# Minibinder design against a Pseudomonadales globin domain-containing protein

Target sequence: MNHSELINLSLEQAVAALGDPTDPVFELMYTRHPELKEFLREDNSWQNYMIQEILQNLMAMSEDPSVALAIIRDMTQHHQMIGITAETFKGLYQALLDTIVPVLSGPLRDEMVTLWQDTINRINHSVDSAF

Starting binder: SNYVKRNAQGYRGPIQLYLIKVIKDDEDLKKAQSYMDEIMDLVLNNEIDYDFDSLMQSLLSMDTKEKIEKLKEVVEEVKKQ

The predicted pose of the binder on its target:
């Protein structure tokens, strides 16, 4: 199974188990980065948009990684402009991985976990190299 | 145009978080967020190559009332294409 098919399978399993992963991902983010709680207001729909955007970037890594990495670096820079560190922003991809991996199953589980870890390692390396 | 859409999407999060950080009045924040959501919808649906970097730089230098008025102006600008 190629990387695109593995990512799609992992996302299908995650949606089946979790639905929208936004709440569990951001619970981890607020635990690990409590300064982010300052962004909690009456309407927190920005969290859903952020999850949708980083999922699109993870999907793009399997299709055109150079374009996906460029977009991820731009997003990192824009967050830094408003005082969110590159370390905190990278933490969002790790929190997503940590939310999804426990619900993965079946004969391809280890391949999916390895691919998610490798993809996030490539993102972290690109961000660390640029910032 | 695909890069244009993905690039524009990359500004939604940072601008929304910035507005949340600096606008303390909930009613003012709702206005600003509503304008920003409309801008993003128009830009994405019409594939407009809008200069969000310049917008973000402008917003950083404005007070709350100026930010809201600027975002309102951008809505009208983007509607005209």
């Amino acid at each position: 199974m190629n990387h695109s098919e593995l990512i799609n399978l992992s996302l299908e399993q995650a949606v089946a188990a979790l639905g929208d992963p936004t709440d569990p991902v951001f619970e981890l983010m607020y635990t690990r980065h409590p300064e982010l709680k300052e962004f909690l207001r009456e309407d927190n729909s920005w969290q859903n948009y952020m999850i949708q955007e980083i999922l699109q970037n993870l999907m793009a890594m399997s299709e055109d990684p150079s374009v996906a990495l460029a977009i991820i670096r731009d997003m990192t820079q824009h967050h830094q402009m408003i005082g969110i560190t590159a370390e905190t922003f990278k933490g969002l991809y790790q929190a997503l991985l940590d939310t999804i991996v426990p619900v993965l199953s079946g004969p391809l589980r280890d391949e999916m976990v390895t691919l998610w870890q490798d993809t996030i390692n490539r993102i972290n390396h690109s961000v660390d190299s640029a910032f | 145009s695909n890069y244009v859409k993905r690039n524009a999407q990359g500004y939604r999060g940072p601008i929304q978080l910035y507005l949340i950080k600096v606008i303390k009045d909930d009613e003012d924040l709702k206005k600003a967020q509503s304008y920003m959501d409309e801008i993003m919808d128009l830009v994405l649906n019409n594939e407009i190559d809008y200069d969000f970097d310049s917008l973000m730089q402008s917003l950083l230098s404005m007070d709350t009332k100026e930010k809201i008025e600027k975002l309102k102006e951008v809505v009208e600008e983007v509607k005209k294409q």

Every structure and binding outcome described here was computed, not measured.

## 1. D37H and M56F

Binder Asp37 had no stable target contact, and Met56 lay against target Met81. With both edits, computed binding went up, and this design became the template. His37 hydrogen-bonded to target Ser45 and packed against Tyr49, while Phe56 only grazed Met81 and Ile82. The histidine's new contacts may explain the gain, though neither edit was tested alone.

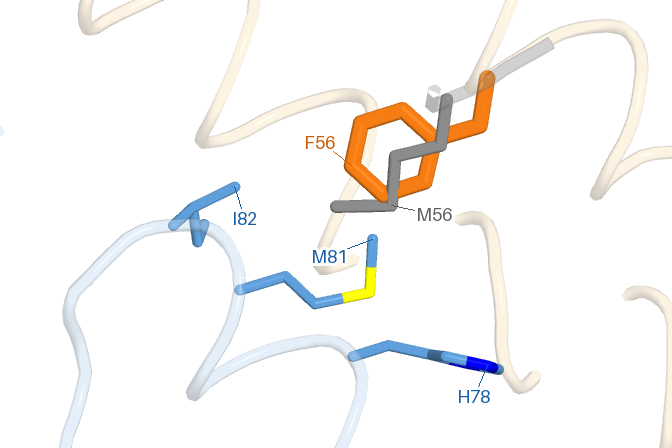
M56F near target His78, Met81 and Ile82, with the old side chain gray, the new one orange and target residues blue. Only one of the repeated predictions is pictured each time, with dashes for its possible hydrogen bonds; the description keeps to bonds found in a majority of the models.

## 2. R12K and Y18D

Binder Arg12 touched target Tyr49 and formed a salt bridge with Glu53, while Tyr18 covered Ile82. Predicted affinity fell sharply, and no reliable pose emerged. Lysine kept the positive charge, so placing aspartate beside hydrophobic Ile82 may have been the costlier edit.

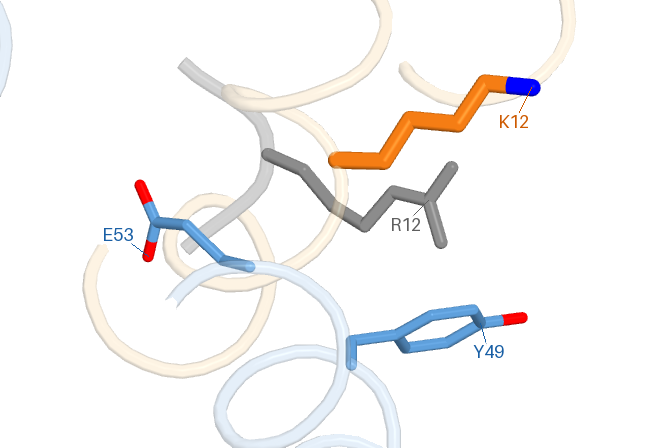
R12K beside target Tyr49 and Glu53.

## 3. P14L and L17Y

Binder Pro14 rested on target His78 and His79, and Leu17 on Phe39, Trp46 and Ile82. The modelled interface deteriorated. Leu14 added Ile82, and Tyr17 traded Ile82 for Met50, His79 and Ile84. However, salt bridges to target Glu53 and Glu63 disappeared, suggesting that the added bulk shifted the binder.

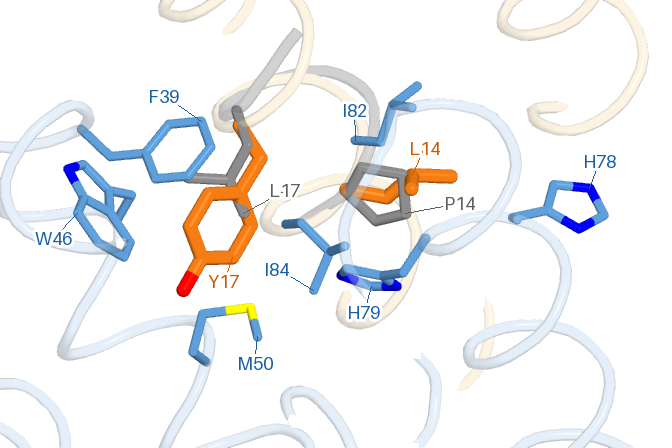
L17Y and P14L among target Phe39, Trp46, His78, His79 and Ile82.

## 4. G13S and I20M

Binder Gly13 scarcely reached target Met50, Glu53 and His79; Ile20 packed against Phe39, Arg41 and Trp46. The calculation disfavored this pair. Ser13 gained packing on Met50 and a hydrogen bond to Glu53, and Met20 kept isoleucine's partners. Binder Gln9 lost its hydrogen bond to target Gln56, but the contacts offered no clear explanation.

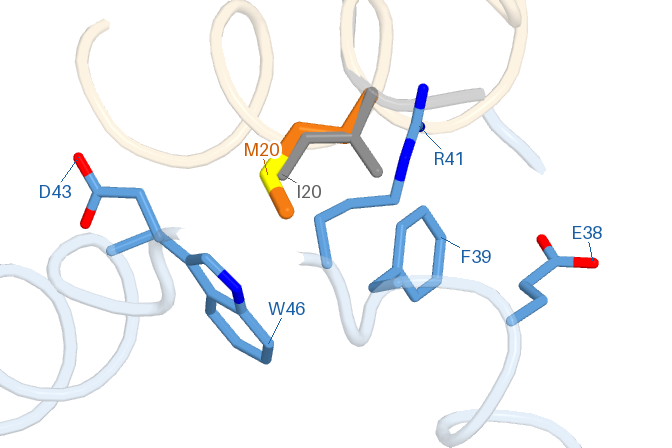
I20M beside target Phe39, Arg41 and Trp46.

## 5. G10F and L17F

Binder Gly10 made only glancing contact with target Met75 and His78, while Leu17 sat against Phe39, Trp46 and Ile82. Computed binding went down steeply. Phe10 reached Asp74, Met75 and His78, and Phe17 added Met50, His79 and Ile84. Despite the extra contacts, the rings may have crowded the helix against the target.

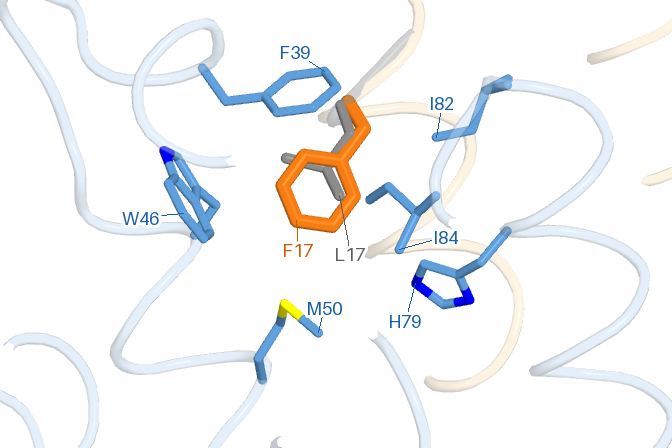
L17F among target Phe39, Trp46, Met50 and Ile82.

## 6. I23N and D25E

In a binder loop, the Ile23 backbone hydrogen-bonded to target Arg41, which Asp25 only brushed. These edits were predicted to impair binding severely, leaving no trustworthy pose. A backbone bond needs no particular side chain, so losing isoleucine may instead have unsettled the loop.

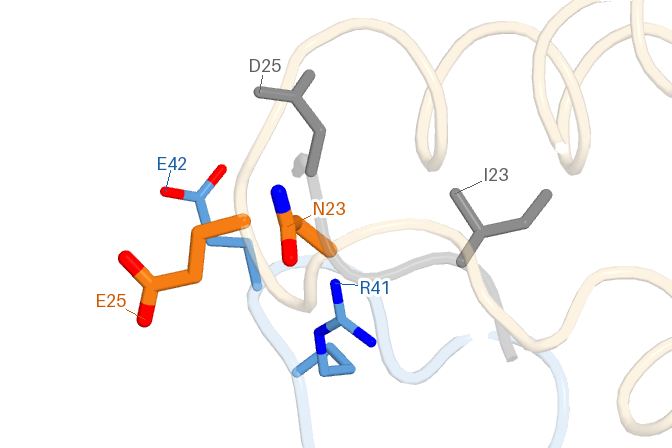
I23N and D25E, overlaid on the template's pose, near target Arg41 and Glu42.

## 7. L17M and K21Y

Binder Leu17 contacted target Phe39, Trp46 and Ile82, and Lys21 hydrogen-bonded to the Ile82 backbone. The calculation strongly disfavored the design and could not place it with confidence. Losing the lysine's bond or leucine's branched shape could have been responsible.

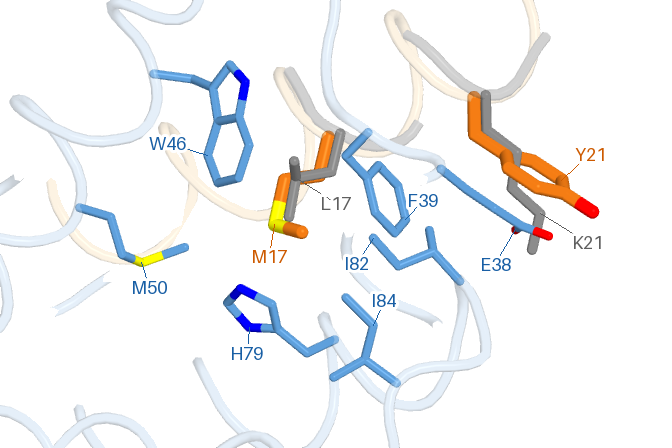
L17M and K21Y near target Glu38, Phe39, Trp46 and Ile82.

## 8. L17V and H37W

Binder Leu17 lay against target Phe39, Trp46 and Ile82, while His37 bonded to Ser45 and touched Tyr49. Predicted affinity fell a long way. The shorter Val17 no longer reached Trp46, and Trp37 kept Tyr49 but lost the Ser45 hydrogen bond. Both losses plausibly contributed.

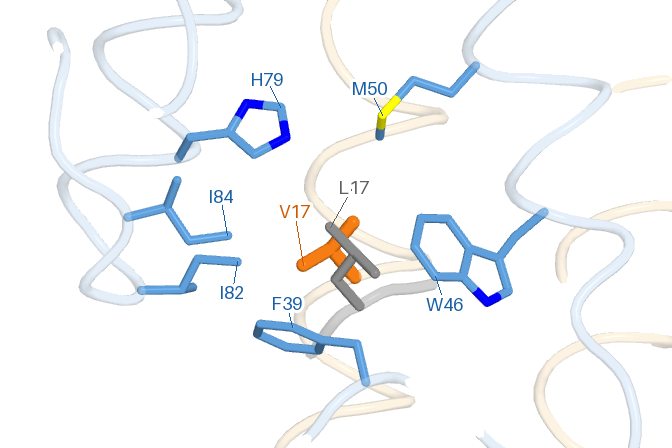
L17V facing target Phe39, Trp46 and Ile82.

## 9. Y11H and H37T

Binder Tyr11 packed against and hydrogen-bonded to target His78, and His37 engaged Ser45 and Tyr49. The modelled interface deteriorated badly. His11 touched Met75 instead of His78, and Thr37 made no lasting contact. The smaller side chains were probably too short to reach their former partners.

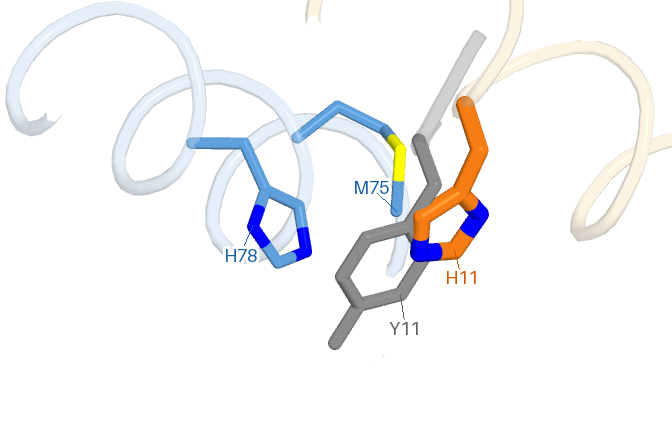
Y11H near target Met75 and His78.

## 10. I20A and I23F

Binder Ile20 packed against target Phe39, Arg41 and Trp46, and both isoleucines bonded to Arg41 through their backbones. Computed binding went down heavily. The backbone bonds survived, but Ala20 lost the packing and Phe23 added none. Uncovering the target's aromatic patch was a likely cost.

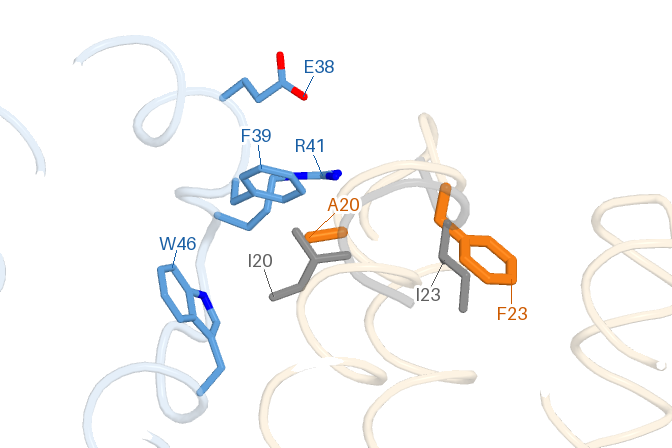
I20A and I23F near target Phe39, Arg41 and Trp46.

## 11. P14H and D26Y

Binder Pro14 touched target His78 and His79; Asp26 formed a salt bridge with Arg41 but lay near the like-charged Glu42. The edits were predicted to impair binding. His14 kept proline's partners, and Tyr26 hydrogen-bonded to Glu42. Target Arg41 lost the salt bridge and its bonds to the backbone of binder Ile23 and Lys24, which may have outweighed the relief of repulsion.

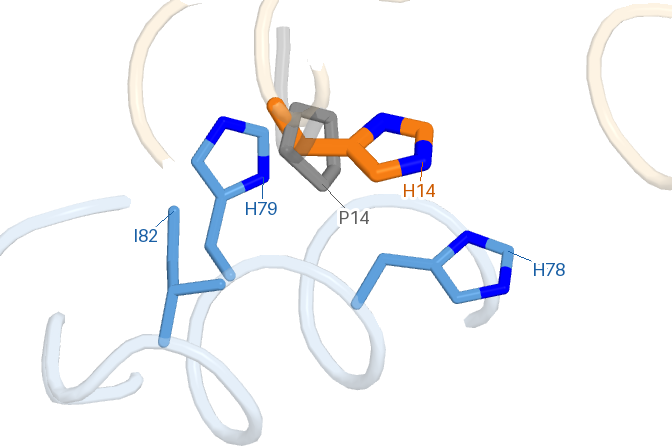
P14H beside target His78, His79 and Ile82.

## 12. I23A and D26M

Binder Ile23 and Asp26 both held target Arg41, by a backbone bond and a salt bridge respectively. Predicted affinity fell drastically, and the pose was too uncertain to interpret. Removing the charge and trimming the loop residue may have loosened the grip on Arg41.

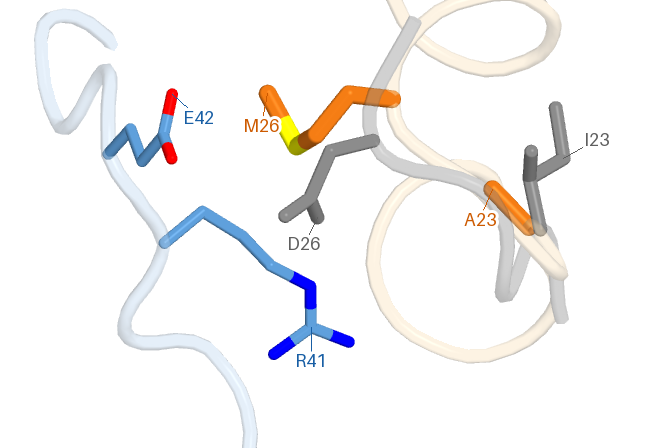
D26M and I23A near target Arg41 and Glu42.

## 13. G13S and P14L

Binder Gly13 hardly touched target Met50, Glu53 and His79, and Pro14 met His78 and His79. The modelled interface improved, making this the new template. Ser13 packed against Tyr49 and Met50, while Leu14 added Met75 and Ile82, probably filling space along the helix face. Each edit had appeared in a disfavored pair (designs 3 and 4), so either their earlier partners were harmful or these two worked best together.

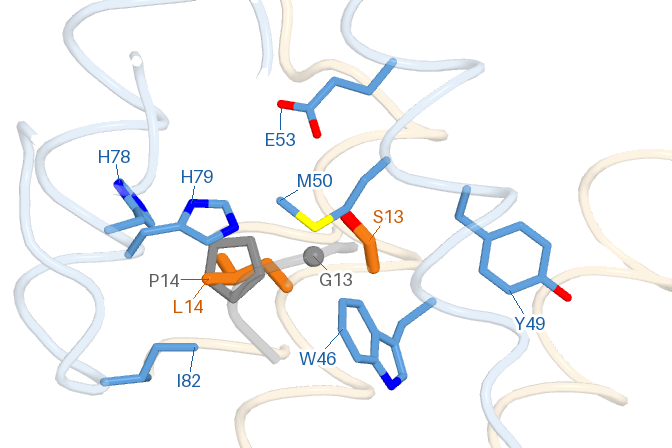
P14L and G13S against target Tyr49, Met50, His78, His79 and Ile82.

## 14. Y18W and I20L

Binder Tyr18 covered target Ile82, and Ile20 lay against Phe39 and Arg41. Computed binding went down. Trp18 found no new partner, Leu20 exchanged Phe39 for Trp46, and binder Leu29 came away from target Arg41. Side-chain shape, beyond hydrophobicity alone, seemed to matter here.

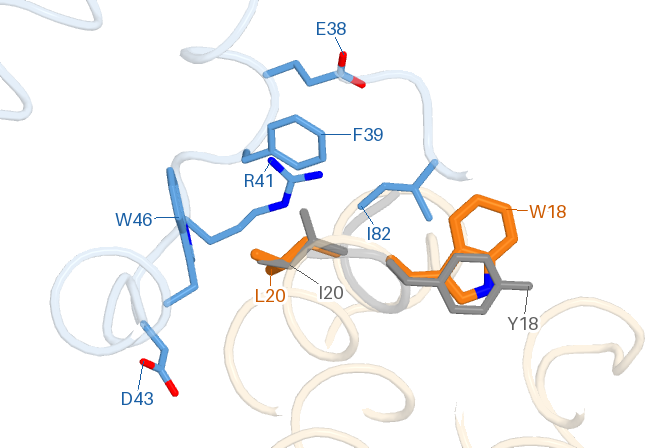
I20L and Y18W near target Phe39, Arg41, Trp46 and Ile82.

## 15. Q9H and L17Y

Binder Gln9 hydrogen-bonded to target Gln52 and also touched Glu53 and Gln56; Leu17 contacted Phe39 and Trp46. The calculation weighed heavily against this design. His9 retained only Gln56. Tyr17 added Ile82 and Ile84, but binder Leu14 left target Met75, again suggesting that a ring at position 17 displaced the helix.

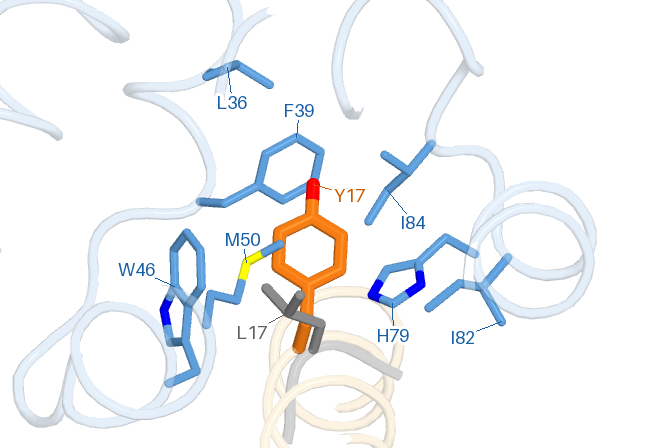
L17Y among target Phe39, Trp46, Ile82 and Ile84.

## 16. Q9D and R12F

Binder Gln9 lay along target Gln52, Glu53 and Gln56, and Arg12 touched Tyr49 but no longer bridged to Glu53. Predicted affinity rose, and the design became the template. Asp9 hydrogen-bonded to Gln56 and packed against Tyr49 and Gln52. Phe12 and binder Met40 also met target Tyr49, whose ring may suit these hydrophobic neighbors better than an arginine.

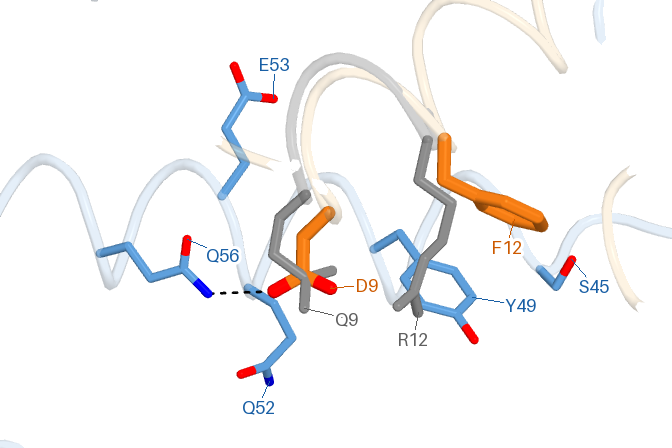
Q9D and R12F around target Tyr49, Gln52 and Gln56.

## 17. N7M and Q57S

Binder Asn7 skimmed target Glu53 and Gln56, and binder Gln57 only just reached target His78. Computed binding was essentially unchanged, so the template was kept. Met7 found Ile71, while Ser57 had no stable contact. Both positions appeared to be peripheral.

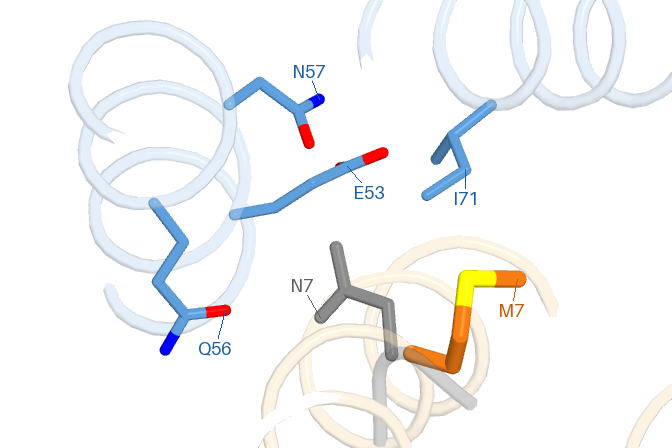
N7M near target Glu53, Gln56 and Ile71.

## 18. L14W and H37S

Binder Leu14 sat among target Met75, His78, His79 and Ile82, and His37 hydrogen-bonded to Asp43 and Ser45. The modelled interface deteriorated. Trp14 kept leucine's partners and added a bond to the His78 backbone, but Ser37 only grazed Asp43, and binder Phe56 left target Ile82. Losing the histidine's hydrogen bonds was a plausible cause.

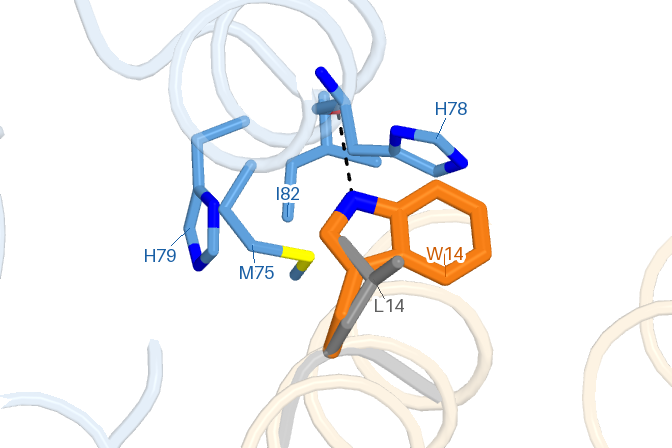
L14W among target Met75, His78, His79 and Ile82.

## 19. L17H and I20A

Binder Leu17 touched target Phe39 and Trp46, and Ile20 touched Phe39 and Arg41. This pair was predicted to impair binding. His17 added Ile82 and Ile84, while Ala20 made only a backbone bond to Arg41. A polar ring and a small methyl group probably covered this hydrophobic patch poorly.

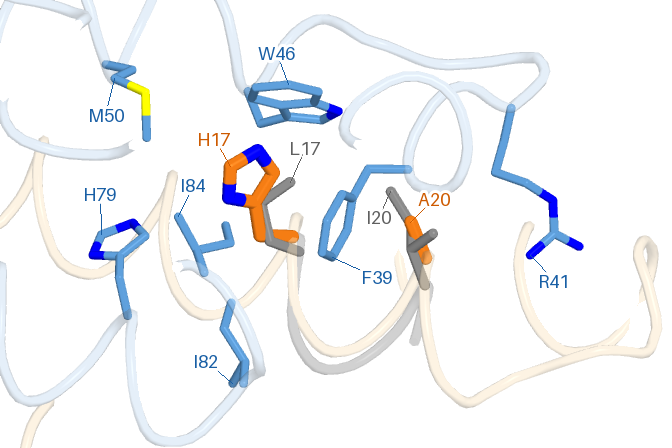
L17H and I20A near target Phe39, Arg41, Trp46 and Ile82.

## The final design and what the target favors

Design 16 was the best overall, carrying Q9D, R12F, G13S, P14L, D37H and M56F. Its predicted binding was far better than the starting binder's, and its interface was modelled with confidence.

Final binder: SNYVKRNADGYFSLIQLYLIKVIKDDEDLKKAQSYMHEIMDLVLNNEIDYDFDSLFQSLLSMDTKEKIEKLKEVVEEVKKQ

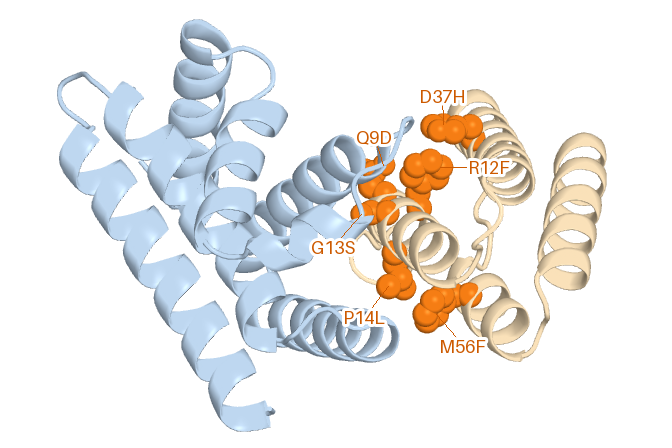
The final complex, with the target pale blue, the binder pale orange and side chains that differ from the start as orange spheres.

Because edits came in pairs, preferences at single positions remain inferences. The predictions favored a first binder helix with closely fitted aliphatic side chains: Leu14 against target Met75, His78, His79 and Ile82, Leu17 against Phe39 and Trp46, and Ile20 against Phe39 and Arg41. Aromatic residues suited the flanks, with binder Tyr11 on target His78, Phe12 on Tyr49, Tyr18 on Ile82 and, from the third helix, Phe56 on Met81 and Ile82.

The favored polar residues were binder Asp9 bonding to target Gln56, a small Ser13 bonding to the Trp46 backbone, and His37 bonding to Asp43 and Ser45.

The calculations argued against replacing binder Leu17, Ile20 or His37, putting aspartate at position 18, or disturbing Ile23 and Asp26 near target Arg41. Extra contacts alone did not raise predicted affinity: rings at position 17 touched more of the target, yet every design containing one fell behind its template.